Q: A phenylalanine on one of the target's helices lies against both helices of the binder. What are these proteins?

A: The target is an SMI1/KNR4 family protein from Komagataeibacter, possibly a single domain of it, and its partner is a 63-residue minibinder. Every structure and binding effect discussed here is computed, not measured.

Q: The target sequence is: MEVCDEIITPSSKDIAYGGSILSQKPPPSYLFFSENYGYASIFTDEIFSIYPEFDRDMSSGDIAERTLLYRQQNAIKPTEIVLCQTDSAEIFVLDTTRVDARGEYPVLRKVGDESALHAPTFADFIIKL

The starting binder is: SAEMRRAELKRQMKENSSSYAIRLAKIFYNNTSPAEIERLVSKAKSDFLTKQRALRKQLDAVN

How do they meet?

A: That phenylalanine is the target's Phe32. The binder's first helix lies across it, target Tyr37, and a target helix bearing Ala123, Asp124, Ile126 and Ile127. The binder's second helix reaches from Phe32 to a target loop around Ile7. Each round changes the best binder so far, called the reference.

Q: Round 1 is F28Y, in the first helix. True or false: it changes predicted binding very little.

A: True, so the reference stays. Like the phenylalanine, Tyr28 rests on target Pro28, Ser29 and Phe32. Its hydroxyl brings hydrogen bonds to target Glu104 and the Ser29 backbone, but these may only repay the cost of leaving water.

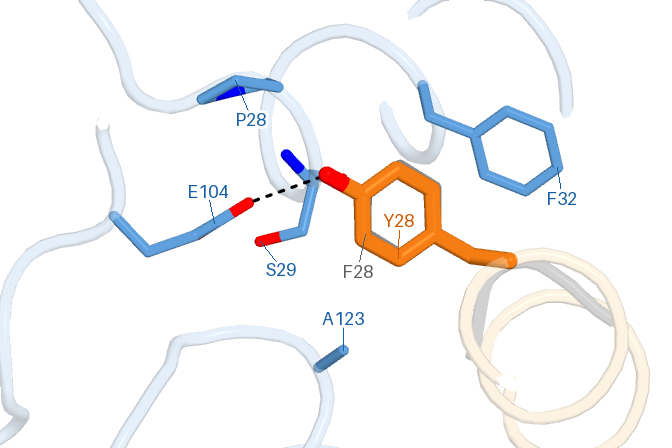
F28Y near target Pro28, Ser29, Phe32 and Glu104, with the old side chain gray, the new one orange and target residues blue. Only one of the repeated predictions is pictured each time, with dashes for its possible hydrogen bonds; some don't hold up in repeat predictions, and the text doesn't count them.

Q: Round 2 pairs I27D with Y29F. Is that predicted to strengthen or weaken binding?

A: Neither; predicted binding stays about the same, and the pair is dropped. Binder position 27 only grazes target Phe32 either way. Phe29 stays against target Ala123 and Asp124 and reaches Ile127, but lacks the tyrosine's hydrogen bond to Asp124. That bond seems dispensable, though the effects could cancel.

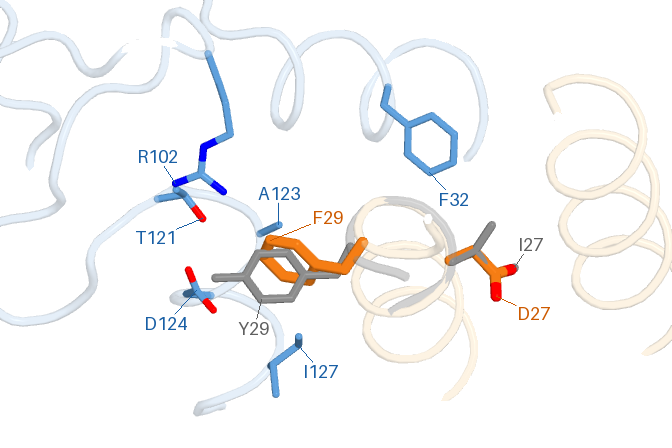
I27D and Y29F with target Phe32, Ala123, Asp124 and Ile127.

Q: Suppose round 3 swaps in K14R. Would that be an upgrade?

A: No, more of a wash in the prediction. The binder's Lys14 leans on target Phe43, while arginine merely brushes Ile42. The positive charge remains, and the lost contact apparently matters little.

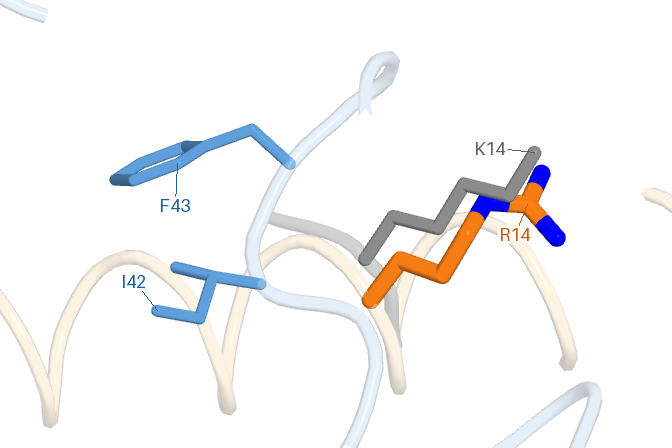
K14R beside target Ile42 and Phe43.

Q: If the reference acquires A25Y and F28W in round 4, which way does predicted binding move?

A: Downward, most likely. The binder's Ala25 touches target Ala123, Ile126 and Ile127. Tyrosine adds Ser29, Phe32, Phe33 and Phe122, with a hydrogen bond to the Ser29 backbone. Trp28 keeps its neighbors, but binder Ile37 loses target Phe32. The larger rings may crowd the interface, though neither can be blamed alone.

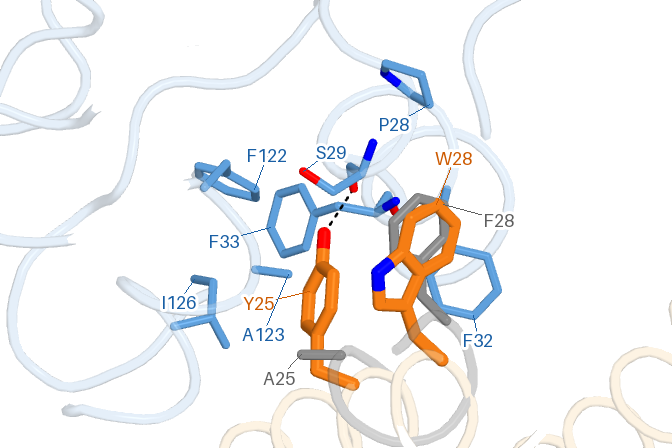
A25Y and F28W among target Pro28, Ser29, Phe32, Phe33 and Phe122.

Q: Round 5 is A21Y. Is predicted binding better, or not?

A: Not. It's far worse. The binder's Ala21 sits against target Tyr37. Tyrosine also reaches target Phe33, Ile42, Phe43, Ile47 and Ile126, while binder Ala25 slips off Ala123. Despite the hydrophobic company, the ring probably needs more room than the site comfortably offers.

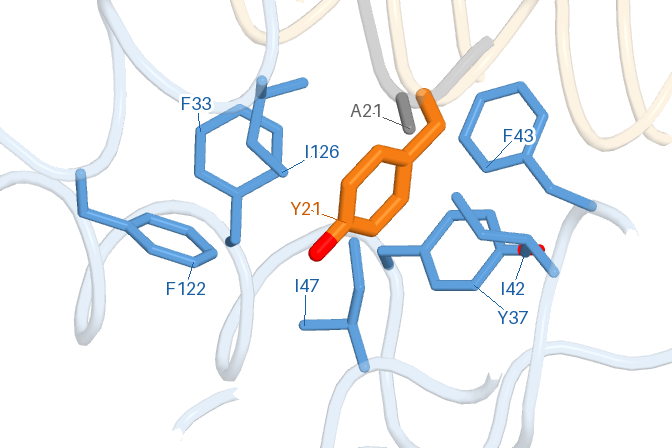
A21Y among target Phe33, Tyr37, Ile42, Phe43, Ile47 and Ile126.

Q: True or false: A21D, in round 6, makes little difference to predicted binding.

A: False; it deteriorates sharply. The complex cannot be placed reliably, so there are no new contacts to interpret. Replacing a methyl group beside target Tyr37 with a carboxylate plausibly buries a charge in oily surroundings.

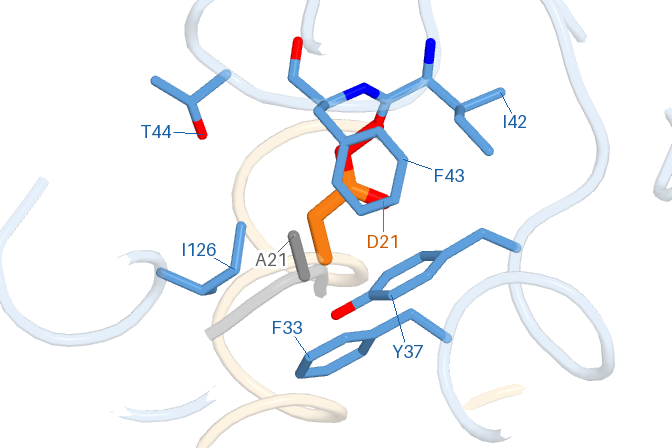
A21D with target Phe33, Tyr37, Ile42 and Phe43.

Q: Is round 7's Y29W predicted to strengthen or weaken binding?

A: Neither; it comes out about level. Tryptophan lies against target Arg102 and Asp124, giving up the tyrosine's contact with Ala123 and its hydrogen bond to Asp124. This more polar part of the site seems indifferent to which aromatic ring it gets.

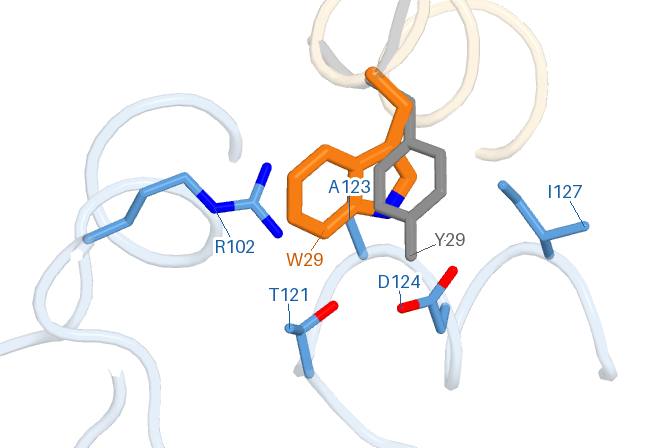
Y29W near target Arg102, Ala123 and Asp124.

Q: Suppose round 8 brings in A25K. Is that an upgrade?

A: No, a large predicted downgrade. Lysine touches target Phe33 and Ile127 but loses the alanine's contacts with Ala123 and Ile126. Binder Ile37 and Leu49 also come away from target Phe32 and Glu6, respectively. This hydrophobic pocket likely offers nothing to compensate a charge.

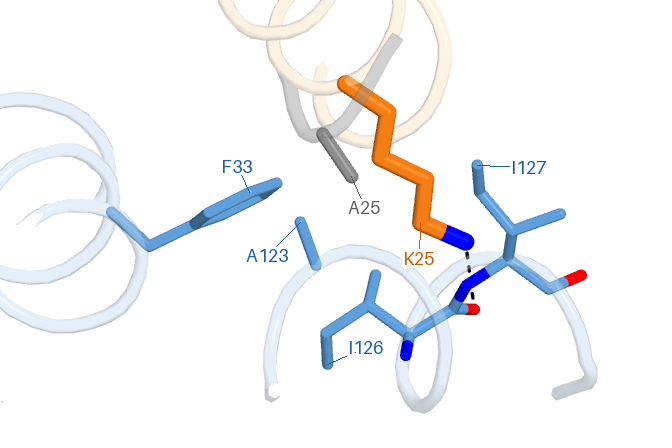
A25K with target Phe33, Ala123, Ile126 and Ile127.

Q: With S17E in round 9, which direction would binding move?

A: Probably nowhere; the prediction stays flat. The binder's Ser17 skims target Tyr37, and glutamate skims both Tyr37 and Ser41. Its charge can presumably stay in water. The starting design is still the reference.

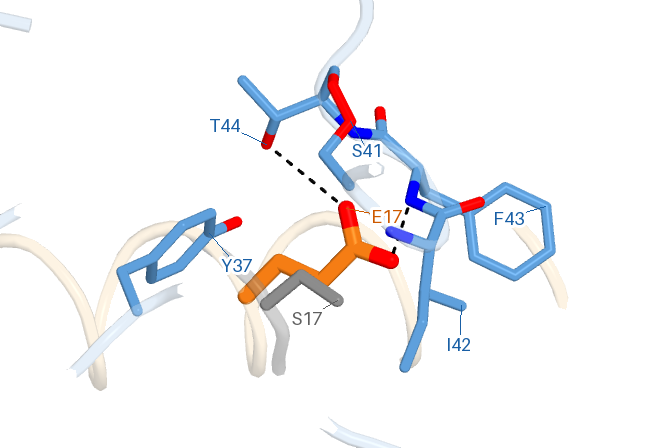
S17E near target Tyr37 and Ser41.

Q: Round 10 combines F28Y and Y29K. Is predicted binding better, or not?

A: Better, yes, and this becomes the reference. Tyr28 keeps its ring contacts and hydrogen-bonds to target Glu104. Lys29 lies along target Ala123, Asp124 and Ile127, replacing a hydrogen bond to Asp124 with a salt bridge. Since F28Y alone is neutral, the lysine's complementary charge is the likely source, though it may need the tyrosine alongside.

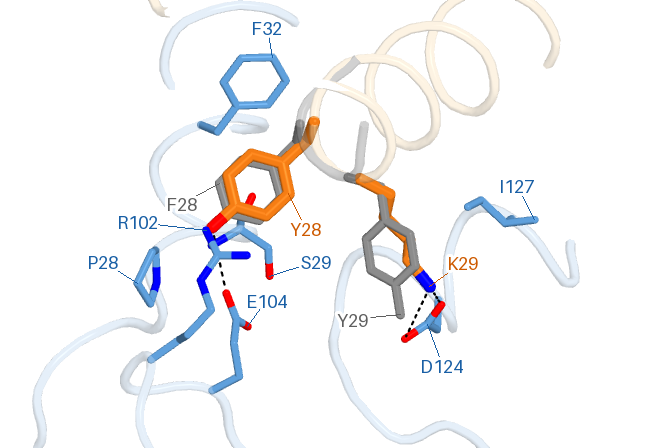
F28Y and Y29K with target Phe32, Glu104, Asp124 and Ile127.

Q: Round 11 is A25M. True or false: predicted binding hardly differs from that of the new reference.

A: False; it improves, and Met25 joins Tyr28 and Lys29 in the reference. Methionine keeps the alanine's contacts with target Ala123, Ile126 and Ile127 and extends to Phe32, Phe33 and Phe122. Binder Ile22 gains target Ile127 as Lys29 leaves it, and binder Ala21 loses Phe33. Uncharged and flexible, methionine can probably fill the pocket without the penalty of lysine's charge or the stiffness of a ring.

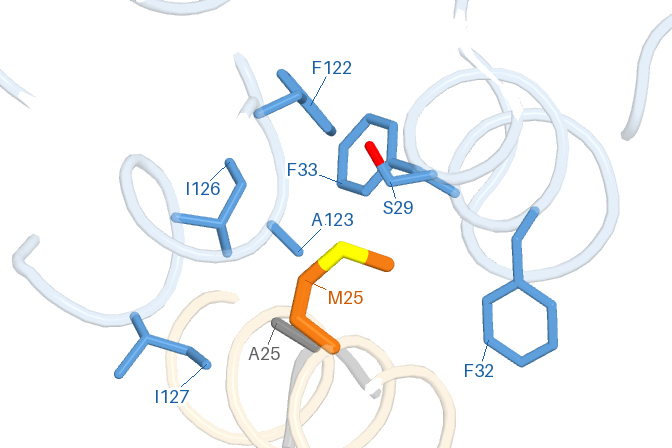
A25M among target Phe32, Phe33, Phe122, Ala123, Ile126 and Ile127.

Q: Is M25P, in round 12, predicted to strengthen or weaken binding?

A: To weaken it greatly. Proline retains target Ala123, Ile126 and Ile127 but cannot reach the phenylalanines. Binder Ile22 loses the target isoleucines, and Tyr28 its bond to Glu104. Besides leaving the pocket underfilled, proline lacks a backbone amide hydrogen and probably distorts the helix.

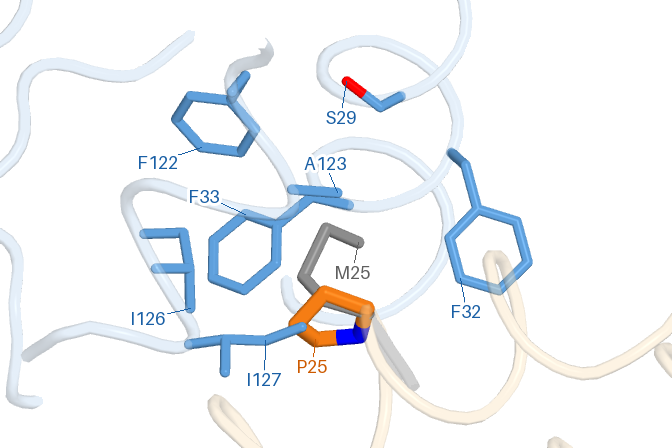
M25P with target Phe32, Phe33, Phe122, Ile126 and Ile127.

Q: Suppose round 13 swaps in L24W and K29F. Would that be an upgrade?

A: No, a steep predicted downgrade, with no trustworthy arrangement of the complex. In the reference, Leu24 nestles against target Phe32, Asn36 and Tyr37, where tryptophan may be too big. Phe29 also cannot form the salt bridge to target Asp124. Its tolerance in round 2 casts suspicion on Trp24, but the effects are not separated.

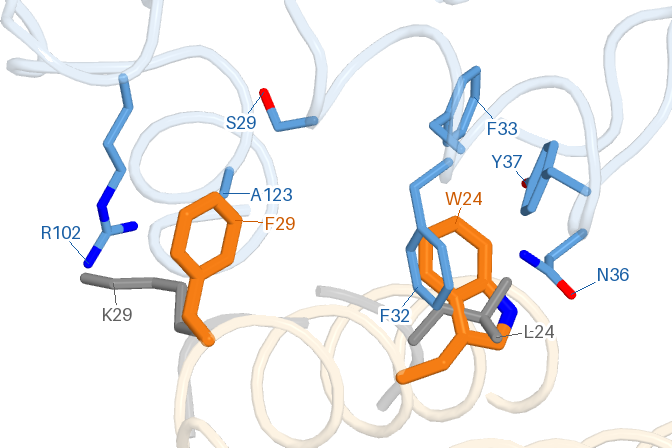
L24W and K29F near target Phe32, Asn36, Tyr37 and Ala123.

Q: If the second helix acquires R53K in round 14, where does binding go?

A: Probably nowhere; it is computed to stay level. Arginine and lysine both make only glancing contact with target Asp5, and both are positive, so little is at stake.

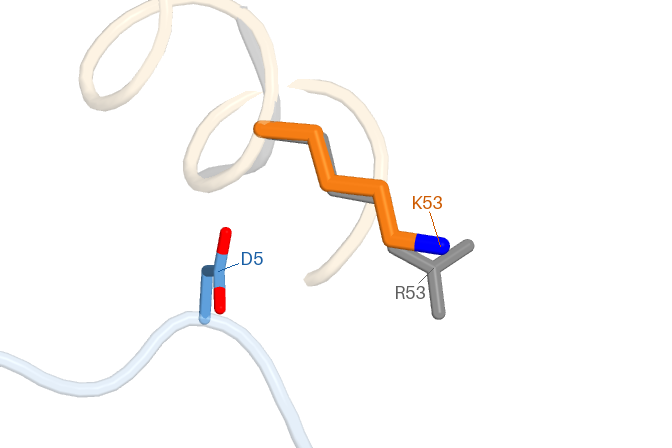
R53K beside target Asp5.

Q: Round 15 is K45D, on the same helix. Is predicted binding better, or not?

A: Not. It's worse. Both side chains touch target Ile7, while binder Val41 loses target Asn36 and binder Gln52 gains Cys4. Those shifts explain little. The charge reversal may be unwelcome near the target's acidic Asp5 and Glu6, and aspartate is also a poorer helix former.

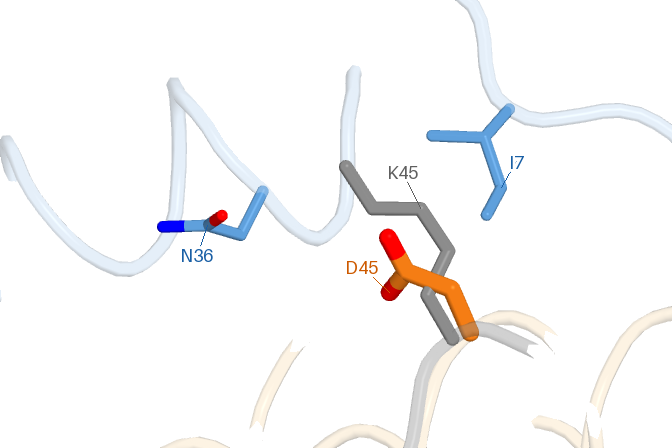
K45D near target Ile7 and Asn36.

Q: True or false: K26P with I27L, in round 16, leaves predicted binding much as it is.

A: False; it deteriorates badly. Pro26 touches target Ile127, as the lysine does, and Leu27 grazes Phe32, as the isoleucine does. However, binder Ile22 loses target Ile126 and Ile127, and binder Ile37 loses Phe32. A proline bending the first helix is the likelier cause, although neither change is tried alone.

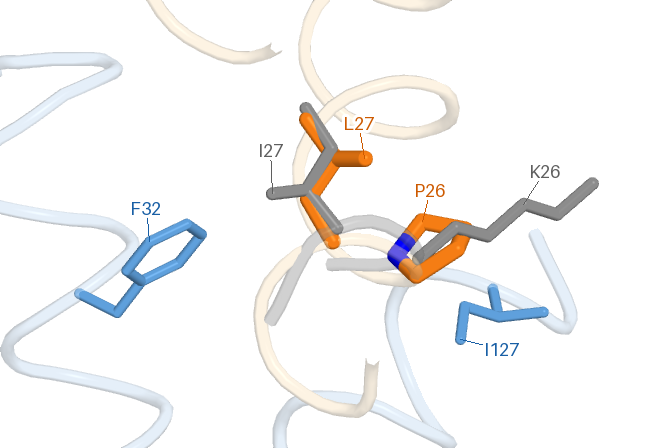
K26P and I27L with target Phe32 and Ile127.

Q: Round 17 joins Y20Q and A21F. Is that predicted to strengthen or weaken binding?

A: To weaken it, by a wide margin. Gln20 keeps target Tyr37 but loses the tyrosine's contact with Ile7 and its hydrogen bond to the Asn36 backbone. Phe21 pushes in among target Phe33, Ile42, Phe43, Ile47, Phe122 and Ile126, while binder Ile22 and Leu24 lose contacts. This resembles the apparent crowding with A21Y, but either change could contribute.

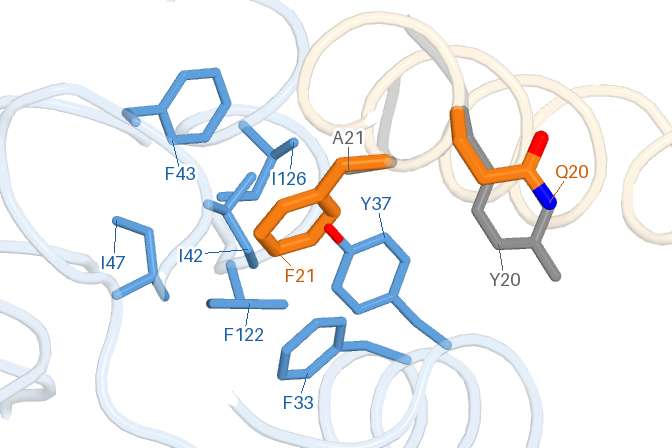
Y20Q and A21F with target Phe33, Tyr37, Ile42, Phe43 and Ile126.

Q: Suppose round 18 substitutes Y28L. Is that an upgrade?

A: No, the predictions call it a wash, and Tyr28 stays. Leucine still covers target Ser29 and Phe32, without the Pro28 contact or the Glu104 hydrogen bond, and binder Lys29 packs less against Asp124. Covering that surface seems to matter more than having a ring or hydroxyl.

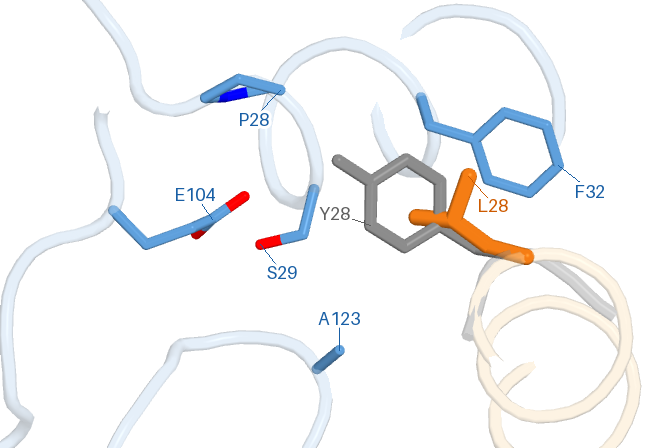
Y28L with target Pro28, Ser29, Phe32 and Glu104.

Q: If the reference acquires M25W in round 19, which direction would binding move?

A: Far downward, by prediction. Tryptophan touches only target Ala123 and Ile127, losing the methionine's reach to Phe32, Phe33, Phe122 and Ile126. Binder Lys29 also loses its packing on target Ala123 and Asp124. The broad, rigid ring apparently cannot enter the pocket and disturbs its neighbors.

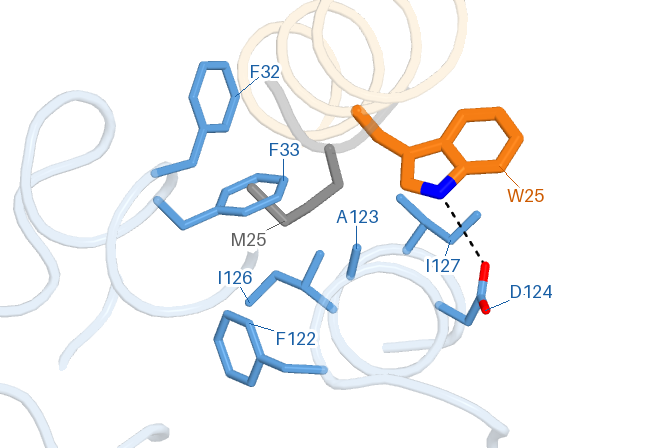
M25W with target Phe32, Phe33, Phe122, Ala123 and Ile127.

Q: Which design comes out best overall?

A: The reference from round 11, carrying A25M, F28Y and Y29K. It is predicted to bind far better than the start, with a confidently modelled interface.

Its sequence is: SAEMRRAELKRQMKENSSSYAIRLMKIYKNNTSPAEIERLVSKAKSDFLTKQRALRKQLDAVN

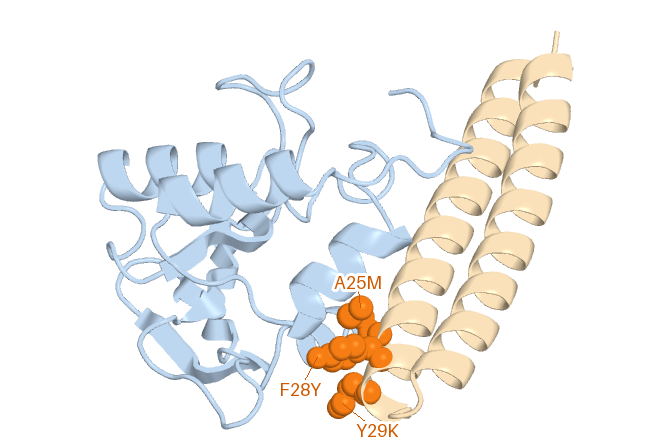
The final complex, with the target pale blue, the binder pale orange and side chains that differ from the start as orange spheres.

Q: What does this target want from a binder?

A: The predictions favor an unbroken first helix with side chains matched to the space available. Binder position 25 does best with flexible, hydrophobic methionine, in the pocket lined by target Phe32, Phe33, Phe122, Ala123, Ile126 and Ile127. Position 21 favors small, uncharged alanine against target Tyr37. Position 28 accepts phenylalanine, tyrosine or leucine over target Phe32, and lysine at 29, paired here with Tyr28, complements target Asp124.

Binder Tyr20 and Leu24 are worth keeping against target Asn36 and Tyr37, though each is changed only in a pair. On the second helix, Ile37 and Val41 cover target Phe32, while Lys45, Phe48 and Leu49 meet Ile7; of these only Lys45 is varied. The changes tried at 14, 17 and 53 make little difference.

The predictions disfavor large rings or buried charges at 21 and 25, proline within the first helix, and aspartate at 45. Extra contacts appear to help only when the side chain fits.